# A minibinder on the strands and loops of a DUF4377 protein

The surface covered by this 70-residue minibinder is a patchwork of strands and loops on a DUF4377 domain-containing protein from Leeuwenhoekiella. It mixes nonpolar side chains, charges of both signs and accessible backbone.

Target sequence: MKHILTLVLLCICLFSCTNDDDEDSQTVNLKVNHYRNTGVGEGQYLTLLIQEEEAIGSSEWSRLYRPIEDFNYVPGKIYDLTVEKMKVKNPPADGSSIRYKLIRINNTEDVDADTTFEIDLKSHGNNFVRLDSGFSILNEIEIDCNLLCDEMTQKLETQDRVIGNFKHAFPNGIVLLAIN

Starting binder: QFEYTEEDYARFMRRFRRMMKRYGMDELPEEERERIEELADEFFEMQFEADAGDSYFFDWDEFLDFLEEQ

Folding the sequences together gives this model.
């Protein structure tokens, strides 16, 4: 009888401690793409592009709006990561319920300098391009629009969706190659 | 894969309704609003089952793409 009560109390305590003391978490593998894309949450964001677990190696990439904690993202590299995926108990009203924290970098791969990629410059009427002293995406990524600056400006004014085709201009810029 | 709760769903739907209001879609006819809300429910379930990152985050652009495919 005393051992049965102790086991029941211990089970209740262990179950309660597991649910209360540790946030729900699991270890997962992520692939992180070599460029960021634009997205719309409560505002406009540059997002990482990720593939998680079974999605790794597919043709589809998911937007990640929060940074990966302890991870220092550098454009132009494809990363293979092991991360802790945690469910946040009290997320911000407009924020993500999921946090990722770096455990280890398993591999990095530099992409070729001529590798091309597409970024949404405008999506569903949301214009992500800024013009201050030069063109940029959200004042974070400098755009060298080369001979296409006027065409880019015209399409941003007249189209609901504008997609730019780019290559990297290291360390943190991009060169516009085509517009759709 | 994490389990979702009634509060996770409610939070997702509050964000959906806030975005609907922000973009003037709360002024659509009632039948159309109810249809879009049903699609938001389907979008939540699809995102959760995919488990391809932040399944609980309401991404407005992805939702609009989803609507266009329906």
């Amino acid at each position: 009888m005393k051992h049965i009560l102790t086991l029941v109390l211990l089970c209740i305590c262990l179950f309660s401690c597991t649910n209360d003391d540790d946030e729900d978490s699991q270890t997962v593998n992520l692939k992180v793409n070599h460029y960021r894309n634009t997205g719309v949450g409560e505002g406009q964001y540059l997002t990482l592009l990720i593939q998680e677990e079974e999605a790794i190696g597919s043709s589809e990439w998911s937007r990640l709006y929060r940074p990966i904690e302890d991870f220092n993202y550098v454009p132009g590299k494809i990363y293979d990561l092991t991360v802790e995926k945690m469910k946040v108990k009290n997320p911000p009203a407009d924020g993500s319920s999921i946090r990722y924290k770096l455990i280890r970098i398993n591999n990095t791969e530099d992409v070729d300098a001529d590798t091309t990629f597409e970024i949404d410059l405008k999506s569903h009427g949301n214009n992500f391009v800024r013009l201050d002293s030069g063109f940029s995406i959200l004042n974070e990524i400098e755009i060298d629009c080369n001979l296409l600056c006027d065409e880019m400006t015209q399409k941003l004014e007249t189209q609901d969706r504008v997609i730019g085709n780019f290559k990297h201009a290291f360390p943190n810029g991009i060169v516009l190659l085509a517009i759709n | 894969q994490f389990e979702y709760t009634e509060e996770d769903y409610a939070r997702f739907m509050r964000r959906f309704r806030r975005m609907m209001k922000r973009y003037g879609m709360d002024e659509l006819p009632e039948e159309e609003r109810e249809r879009i809300e049903e699609l938001a429910d389907e979008f939540f379930e699809m995102q959760f089952e995919a488990d391809a990152g932040d399944s609980y985050f309401f991404d407005w652009d992805e939702f609009l793409d989803f609507l266009e495919e329906q």

At the outset, the binder's Phe2 lies across the target's Asp24 to Gln26, Lys85 to Lys87 and Ile98. Helix 1 reaches the target loops around Glu42 and Asp94, a binder loop passes over the target's Tyr65 and Ser96, and helix 3 meets the target's Val40 and His124.

All structures and binding effects described here are computed, not measured. Each mutant carries one swap and is compared with the current lead, the best design up to that point.

## 1. Met19Tyr

Met19, in helix 1 of the binder, only grazes the target's Gly41 and Glu42. Predicted binding strength for the Met19Tyr mutant seems lower than for the current lead, the starting design.

The tyrosine rests on Gly41 and hydrogen-bonds to the backbone of both target residues. Elsewhere, the binder's Asp54 and Trp60 lose their packing against the target's Ile98 and Val40, so accommodating the ring may cost more than it returns. Met19 stays.

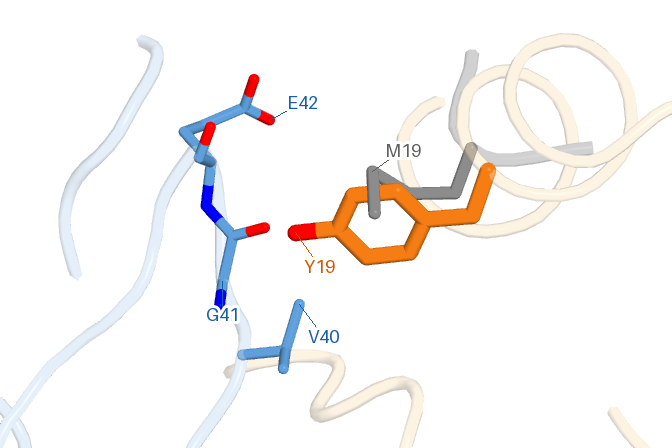
Met19Tyr beside the target's Val40, Gly41 and Glu42, with the old side chain gray, the new one orange and target residues blue. Here and below, any dashes link polar atoms that lie close in one sampled model; the discussion ignores those that don't recur across predictions.

## 2. Tyr56Phe

The binder's loop residue Tyr56 lies against the target's Lys87, Ser97 and Ile98. Given Tyr56Phe, the mutant is expected to surpass the current lead in binding the target.

Phenylalanine keeps the Lys87 and Ile98 contacts and gives up Ser97, while the binder's Asp61 gains a hydrogen bond to the backbone of the target's Val40. A ring without a hydroxyl probably better suits the nonpolar surface of isoleucine and the lysine's carbon chain. The swap is carried forward.

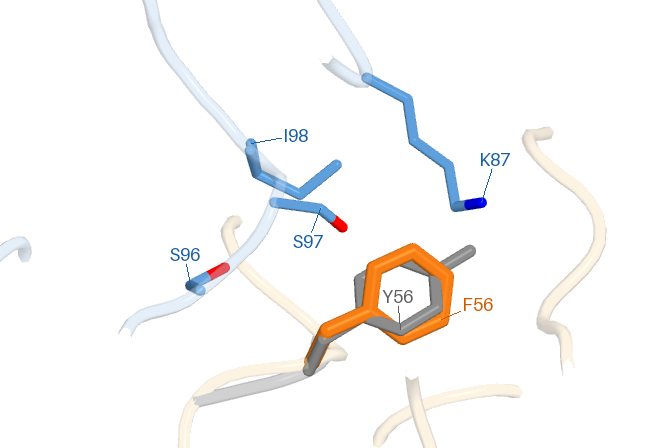
Tyr56Phe with the target's Lys87, Ser96, Ser97 and Ile98.

## 3. Arg22Asn

Arg22 in helix 1 holds the target's Glu42 through a salt bridge and a hydrogen bond to its backbone. In modelled binding, the Arg22Asn mutant greatly underperforms the current lead.

Asparagine finds no lasting contact with the target. Being neutral, it cannot pair charges with the glutamate, and it is probably too short to reach the backbone. Arg22 is retained.

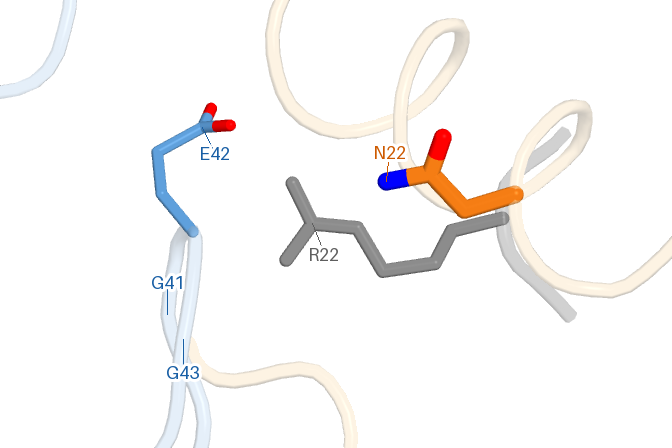
Arg22Asn with the target's Gly41, Glu42 and Gly43.

## 4. Arg11Leu

Arg11 in helix 1 lies along the target's Pro91 and Ala93 and hydrogen-bonds to the backbone of Gly95. Introducing Arg11Leu into the binder decreases its predicted affinity relative to the current lead.

Of these partners, leucine keeps only Ala93. This target loop seems to favor a long side chain with a positive, hydrogen-donating tip, and new hydrogen bonds elsewhere do not make up the difference. The swap is dropped.

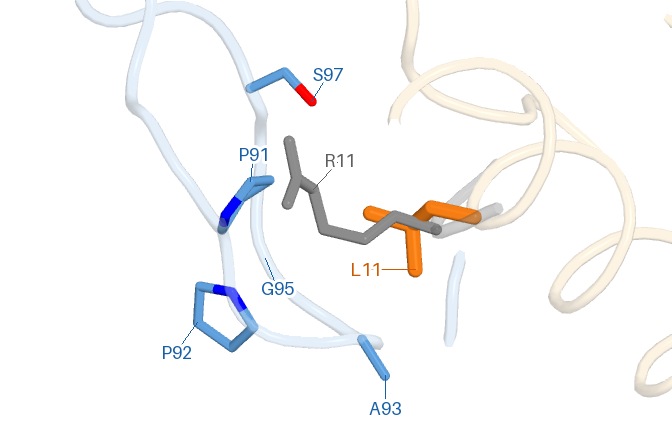
Arg11Leu with the target's Pro91, Ala93 and Gly95.

## 5. Asp8Met

Asp8 in helix 1 forms a salt bridge with the target's Lys87 and a hydrogen bond with its Ser97. The Asp8Met mutant's computed affinity probably sinks far below that of the current lead.

The mutant cannot be placed reliably on the target, so its contacts are unknown. A plausible inference is that the charge pair, which methionine cannot form, helps position helix 1. Asp8 stays.

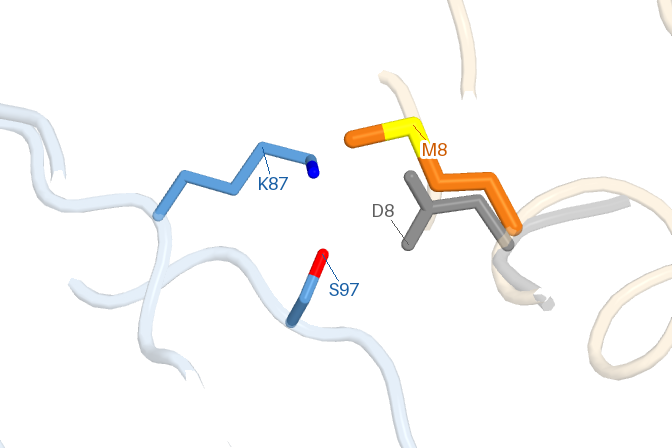
Asp8Met, laid onto the earlier design's pose, with the target's Lys87 and Ser97.

## 6. Asp54His

Asp54, in the binder's loop, hydrogen-bonds to the target's Ser96 and leans on its Ile98. Predicted binding strength for the Asp54His mutant seems much lower than for the current lead.

Histidine leaves both partners and touches the target's Ser62 instead. The neighboring binder residue, Gly53, loses its backbone hydrogen bond to the target's Lys85. The ring probably fits poorly where a compact carboxylate sits, and the swap is set aside.

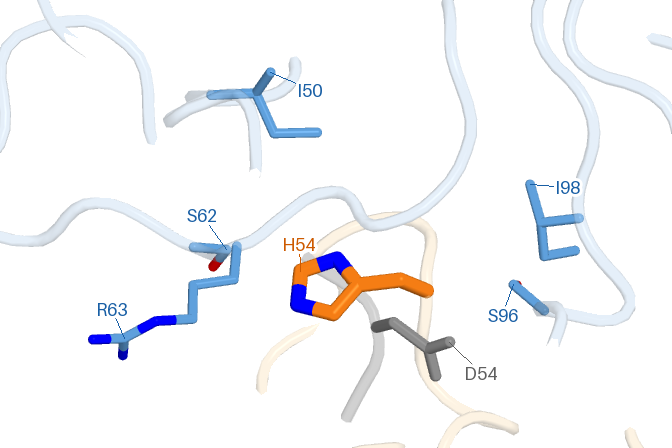
Asp54His with the target's Ser62, Ser96 and Ile98.

## 7. Trp60Met

Trp60 in helix 3 presses against the target's Val40, and their backbones share a hydrogen bond. Given Trp60Met, the mutant is expected to fall far short of the current lead in binding.

Methionine has no stable hold on the target, and the binder's Arg15, Arg18 and Arg22 lose interactions with the target's Glu42. The broad, rigid indole may seat the binder against this whole segment in a way that a flexible chain cannot. Trp60 remains.

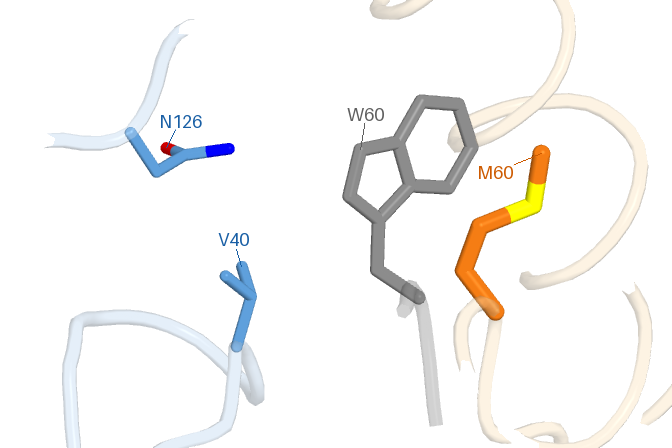
Trp60Met with the target's Val40 and Asn126.

## 8. Met19Arg

In the current lead, the binder's Met19 brushes the target's Val40 and Gly41. The Met19Arg mutant underperforms that lead by a wide margin in predicted binding.

Arginine hydrogen-bonds to the Gly41 backbone, but the binder's Arg22 and Asp61 lose hydrogen bonds to the target backbone at Glu42 and Val40. As with tyrosine, a larger side chain here appears to win a local bond at the expense of established contacts. The lead is unchanged.

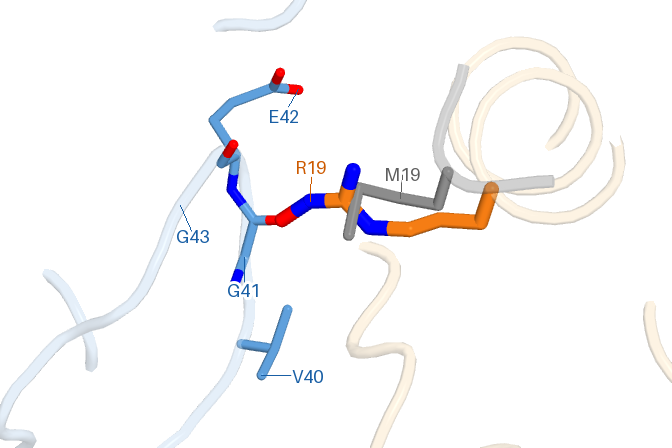
Met19Arg with the target segment from Val40 to Gly43.

## 9. Phe57Tyr

The binder's loop residue Phe57 nestles among the target's Gly41, Tyr65 and Ser96. The Phe57Tyr mutant's modelled affinity probably rises above that of the current lead.

Tyrosine preserves this packing and adds a hydrogen bond to the backbone of the target's Glu42. The gain likely comes from a hydroxyl that finds a partner without disturbing other contacts. Phe57Tyr joins Tyr56Phe in the lead.

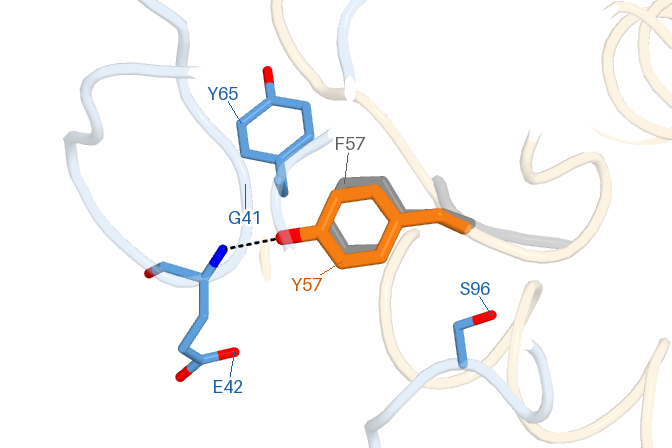
Phe57Tyr with the target's Gly41, Glu42, Tyr65 and Ser96.

## 10. Arg11Glu

The binder's Arg11 now rests on the target's Pro91. Introducing Arg11Glu lowers the computed affinity relative to the current lead.

Glutamate leaves Pro91 and only skims the target's Ala93, while the binder's Arg18 loses a salt bridge with the target's Asp94. Like leucine, glutamate may lack the necessary reach, and its charge may be unwelcome near Asp94. Arg11 is kept.

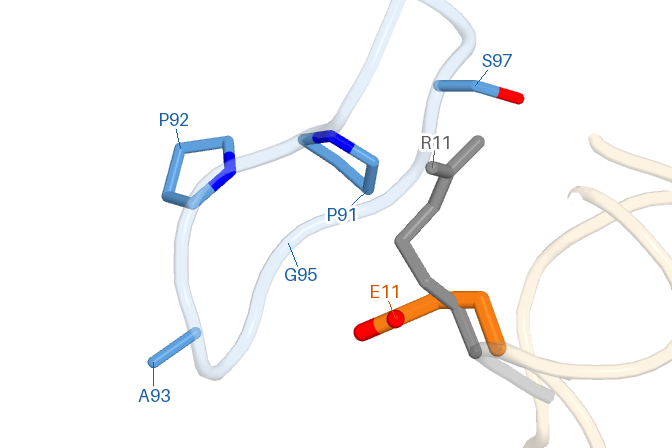
Arg11Glu with the target's Pro91, Pro92 and Ala93.

## 11. Leu64Ser

Leu64 in helix 3 sits against the target's His124. Predicted binding strength for the Leu64Ser mutant seems far lower than for the current lead.

Serine scarcely reaches the histidine, and the binder's Tyr23 trades the target's Asn126 for His124. The small polar side chain probably removes a nonpolar support for the imidazole ring, allowing nearby contacts to rearrange. Leu64 stays.

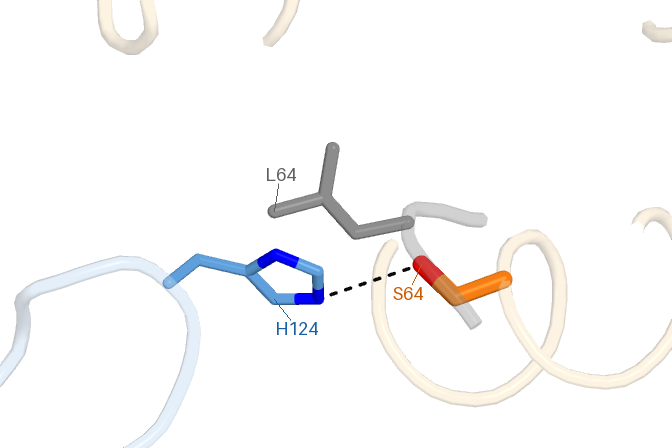
Leu64Ser with the target's His124.

## 12. Asp8Lys

The binder's Asp8 remains paired with the target's Lys87. Given Asp8Lys, which reverses the charge, the mutant is expected to bind far more weakly than the current lead.

No dependable binding arrangement emerges. Repulsion between the lysines is plausible, but neutral methionine also does badly, so loss of the carboxylate is the simpler common explanation. The swap is discarded.

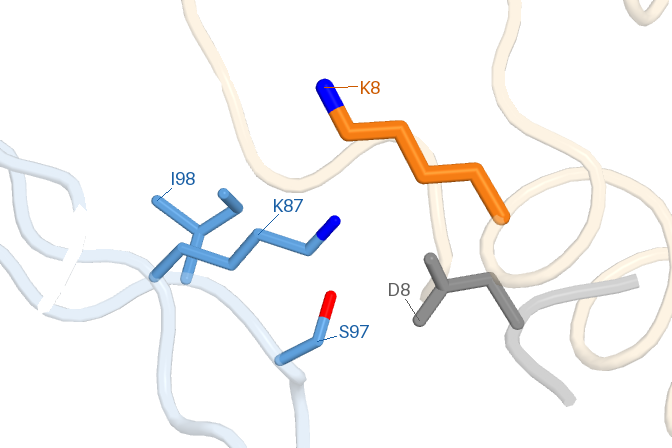
Asp8Lys with the target's Lys87, Ser97 and Ile98.

## 13. Arg15Asn

Arg15 in helix 1 forms a salt bridge with the target's Glu42 and a hydrogen bond to the target backbone at Asp94. In modelled binding, the Arg15Asn mutant outperforms the current lead.

Asparagine simply rests against Asp94. The binder's Tyr57 gains contact with the target's Gly95, while its Arg18 loses the salt bridge to Asp94. A shorter side chain may let Tyr57 settle more closely, but with polar bonds lost, the contacts do not clearly explain the gain. Arg15Asn is carried forward.

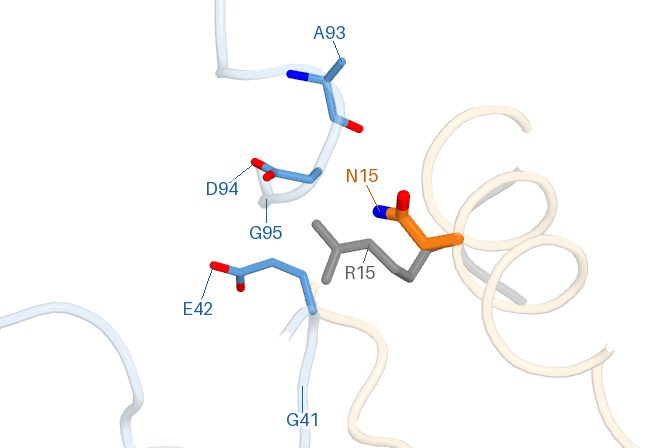
Arg15Asn with the target's Glu42, Asp94 and Gly95.

## 14. Phe56Gly

The binder's Phe56 covers the target's Lys87 and Ile98. The Phe56Gly mutant's predicted affinity probably drops far below that of the current lead.

Glycine makes only glancing contact with the target's Gly95 and Ser96, and the binder's Gly53, Asp54 and Glu62 also lose contacts. Tyrosine and phenylalanine both supply a ring here, and removing it likely leaves a gap and slackens the loop. Phe56 is retained.

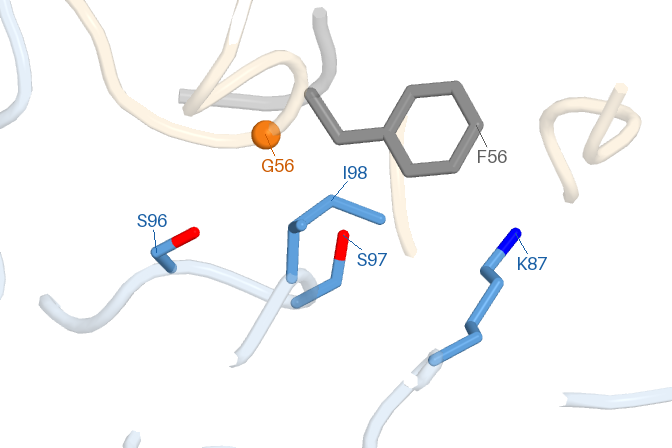
Phe56Gly with the target's Lys87, Ser96 and Ile98.

## 15. Leu64Phe

The binder's Leu64 still abuts the target's His124. Introducing Leu64Phe sharply decreases the expected affinity relative to the current lead.

Phenylalanine also meets His124, but the binder shifts, and its Asn15, Arg22 and Tyr23 lose contacts with the target's Asp94, Glu42 and Asn126. Together with the serine result, this suggests a site that needs moderate nonpolar bulk. The swap is not adopted.

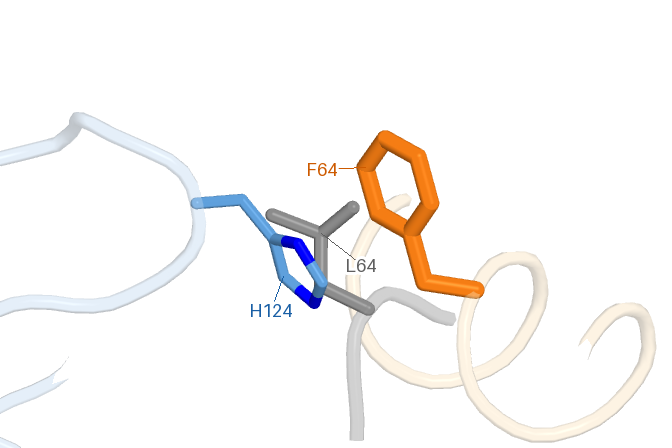
Leu64Phe with the target's His124.

## 16. Trp60Pro

The binder's Trp60 engages the target's Val40 through both packing and a backbone hydrogen bond. Computed binding strength for the Trp60Pro mutant seems much lower than for the current lead.

Proline still touches Val40, but the hydrogen bond disappears and the binder moves on the target. Proline has no amide hydrogen and constrains the backbone, which may explain the loss. Methionine loses the bond too, so the indole itself probably helps hold the backbones together. Trp60 stays.

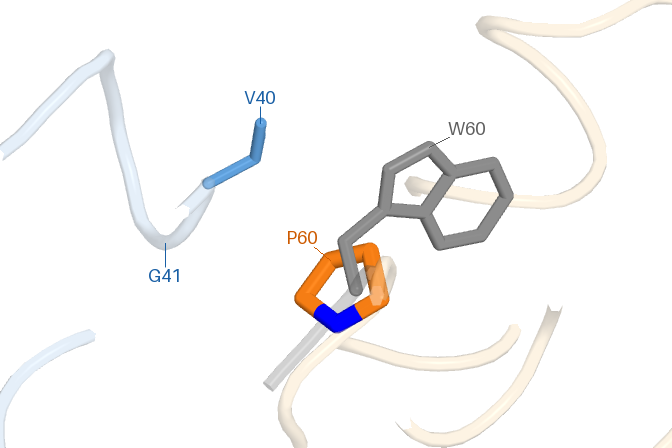
Trp60Pro with the target's Val40 and Gly41.

## The final design and what the target favors

The best design is the lead established by mutant 13, carrying Arg15Asn, Tyr56Phe and Phe57Tyr. It is predicted to bind far better than the starting design, and its interface is modelled with confidence.

Final binder: QFEYTEEDYARFMRNFRRMMKRYGMDELPEEERERIEELADEFFEMQFEADAGDSFYFDWDEFLDFLEEQ

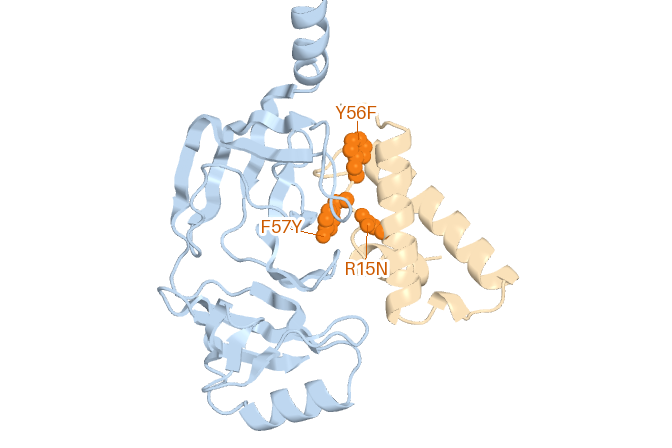
The final complex, with the target pale blue, the binder pale orange and the side chains that differ from the start as orange spheres.

In the binder's loop, the predictions favor aromatic rings matched to their surroundings: Phe56 against the target's Lys87 and Ile98, and Tyr57 where a hydroxyl can reach the target's Glu42. Nearby, they favor the compact Asp54 facing the target's Ser96. In helix 3, they prefer the bulky Trp60 on the target's Val40 and the medium-sized, nonpolar Leu64 on its His124.

In helix 1, they favor an acidic Asp8 opposite the target's Lys87, and long, basic Arg11 and Arg22 reaching the target's Pro91 and Glu42. Binder position 15 does better with the smaller, neutral asparagine than with arginine. The binder's Phe2 and Asp61 also make extensive contacts, although no swap tests them.

The predictions disfavor removing the charge at binder positions 8, 11 or 22, stripping the aromatic rings from 56 or 60, enlarging 19 or 54, and making 64 much smaller or larger. An added hydrogen bond appears most useful when the surrounding contacts survive it.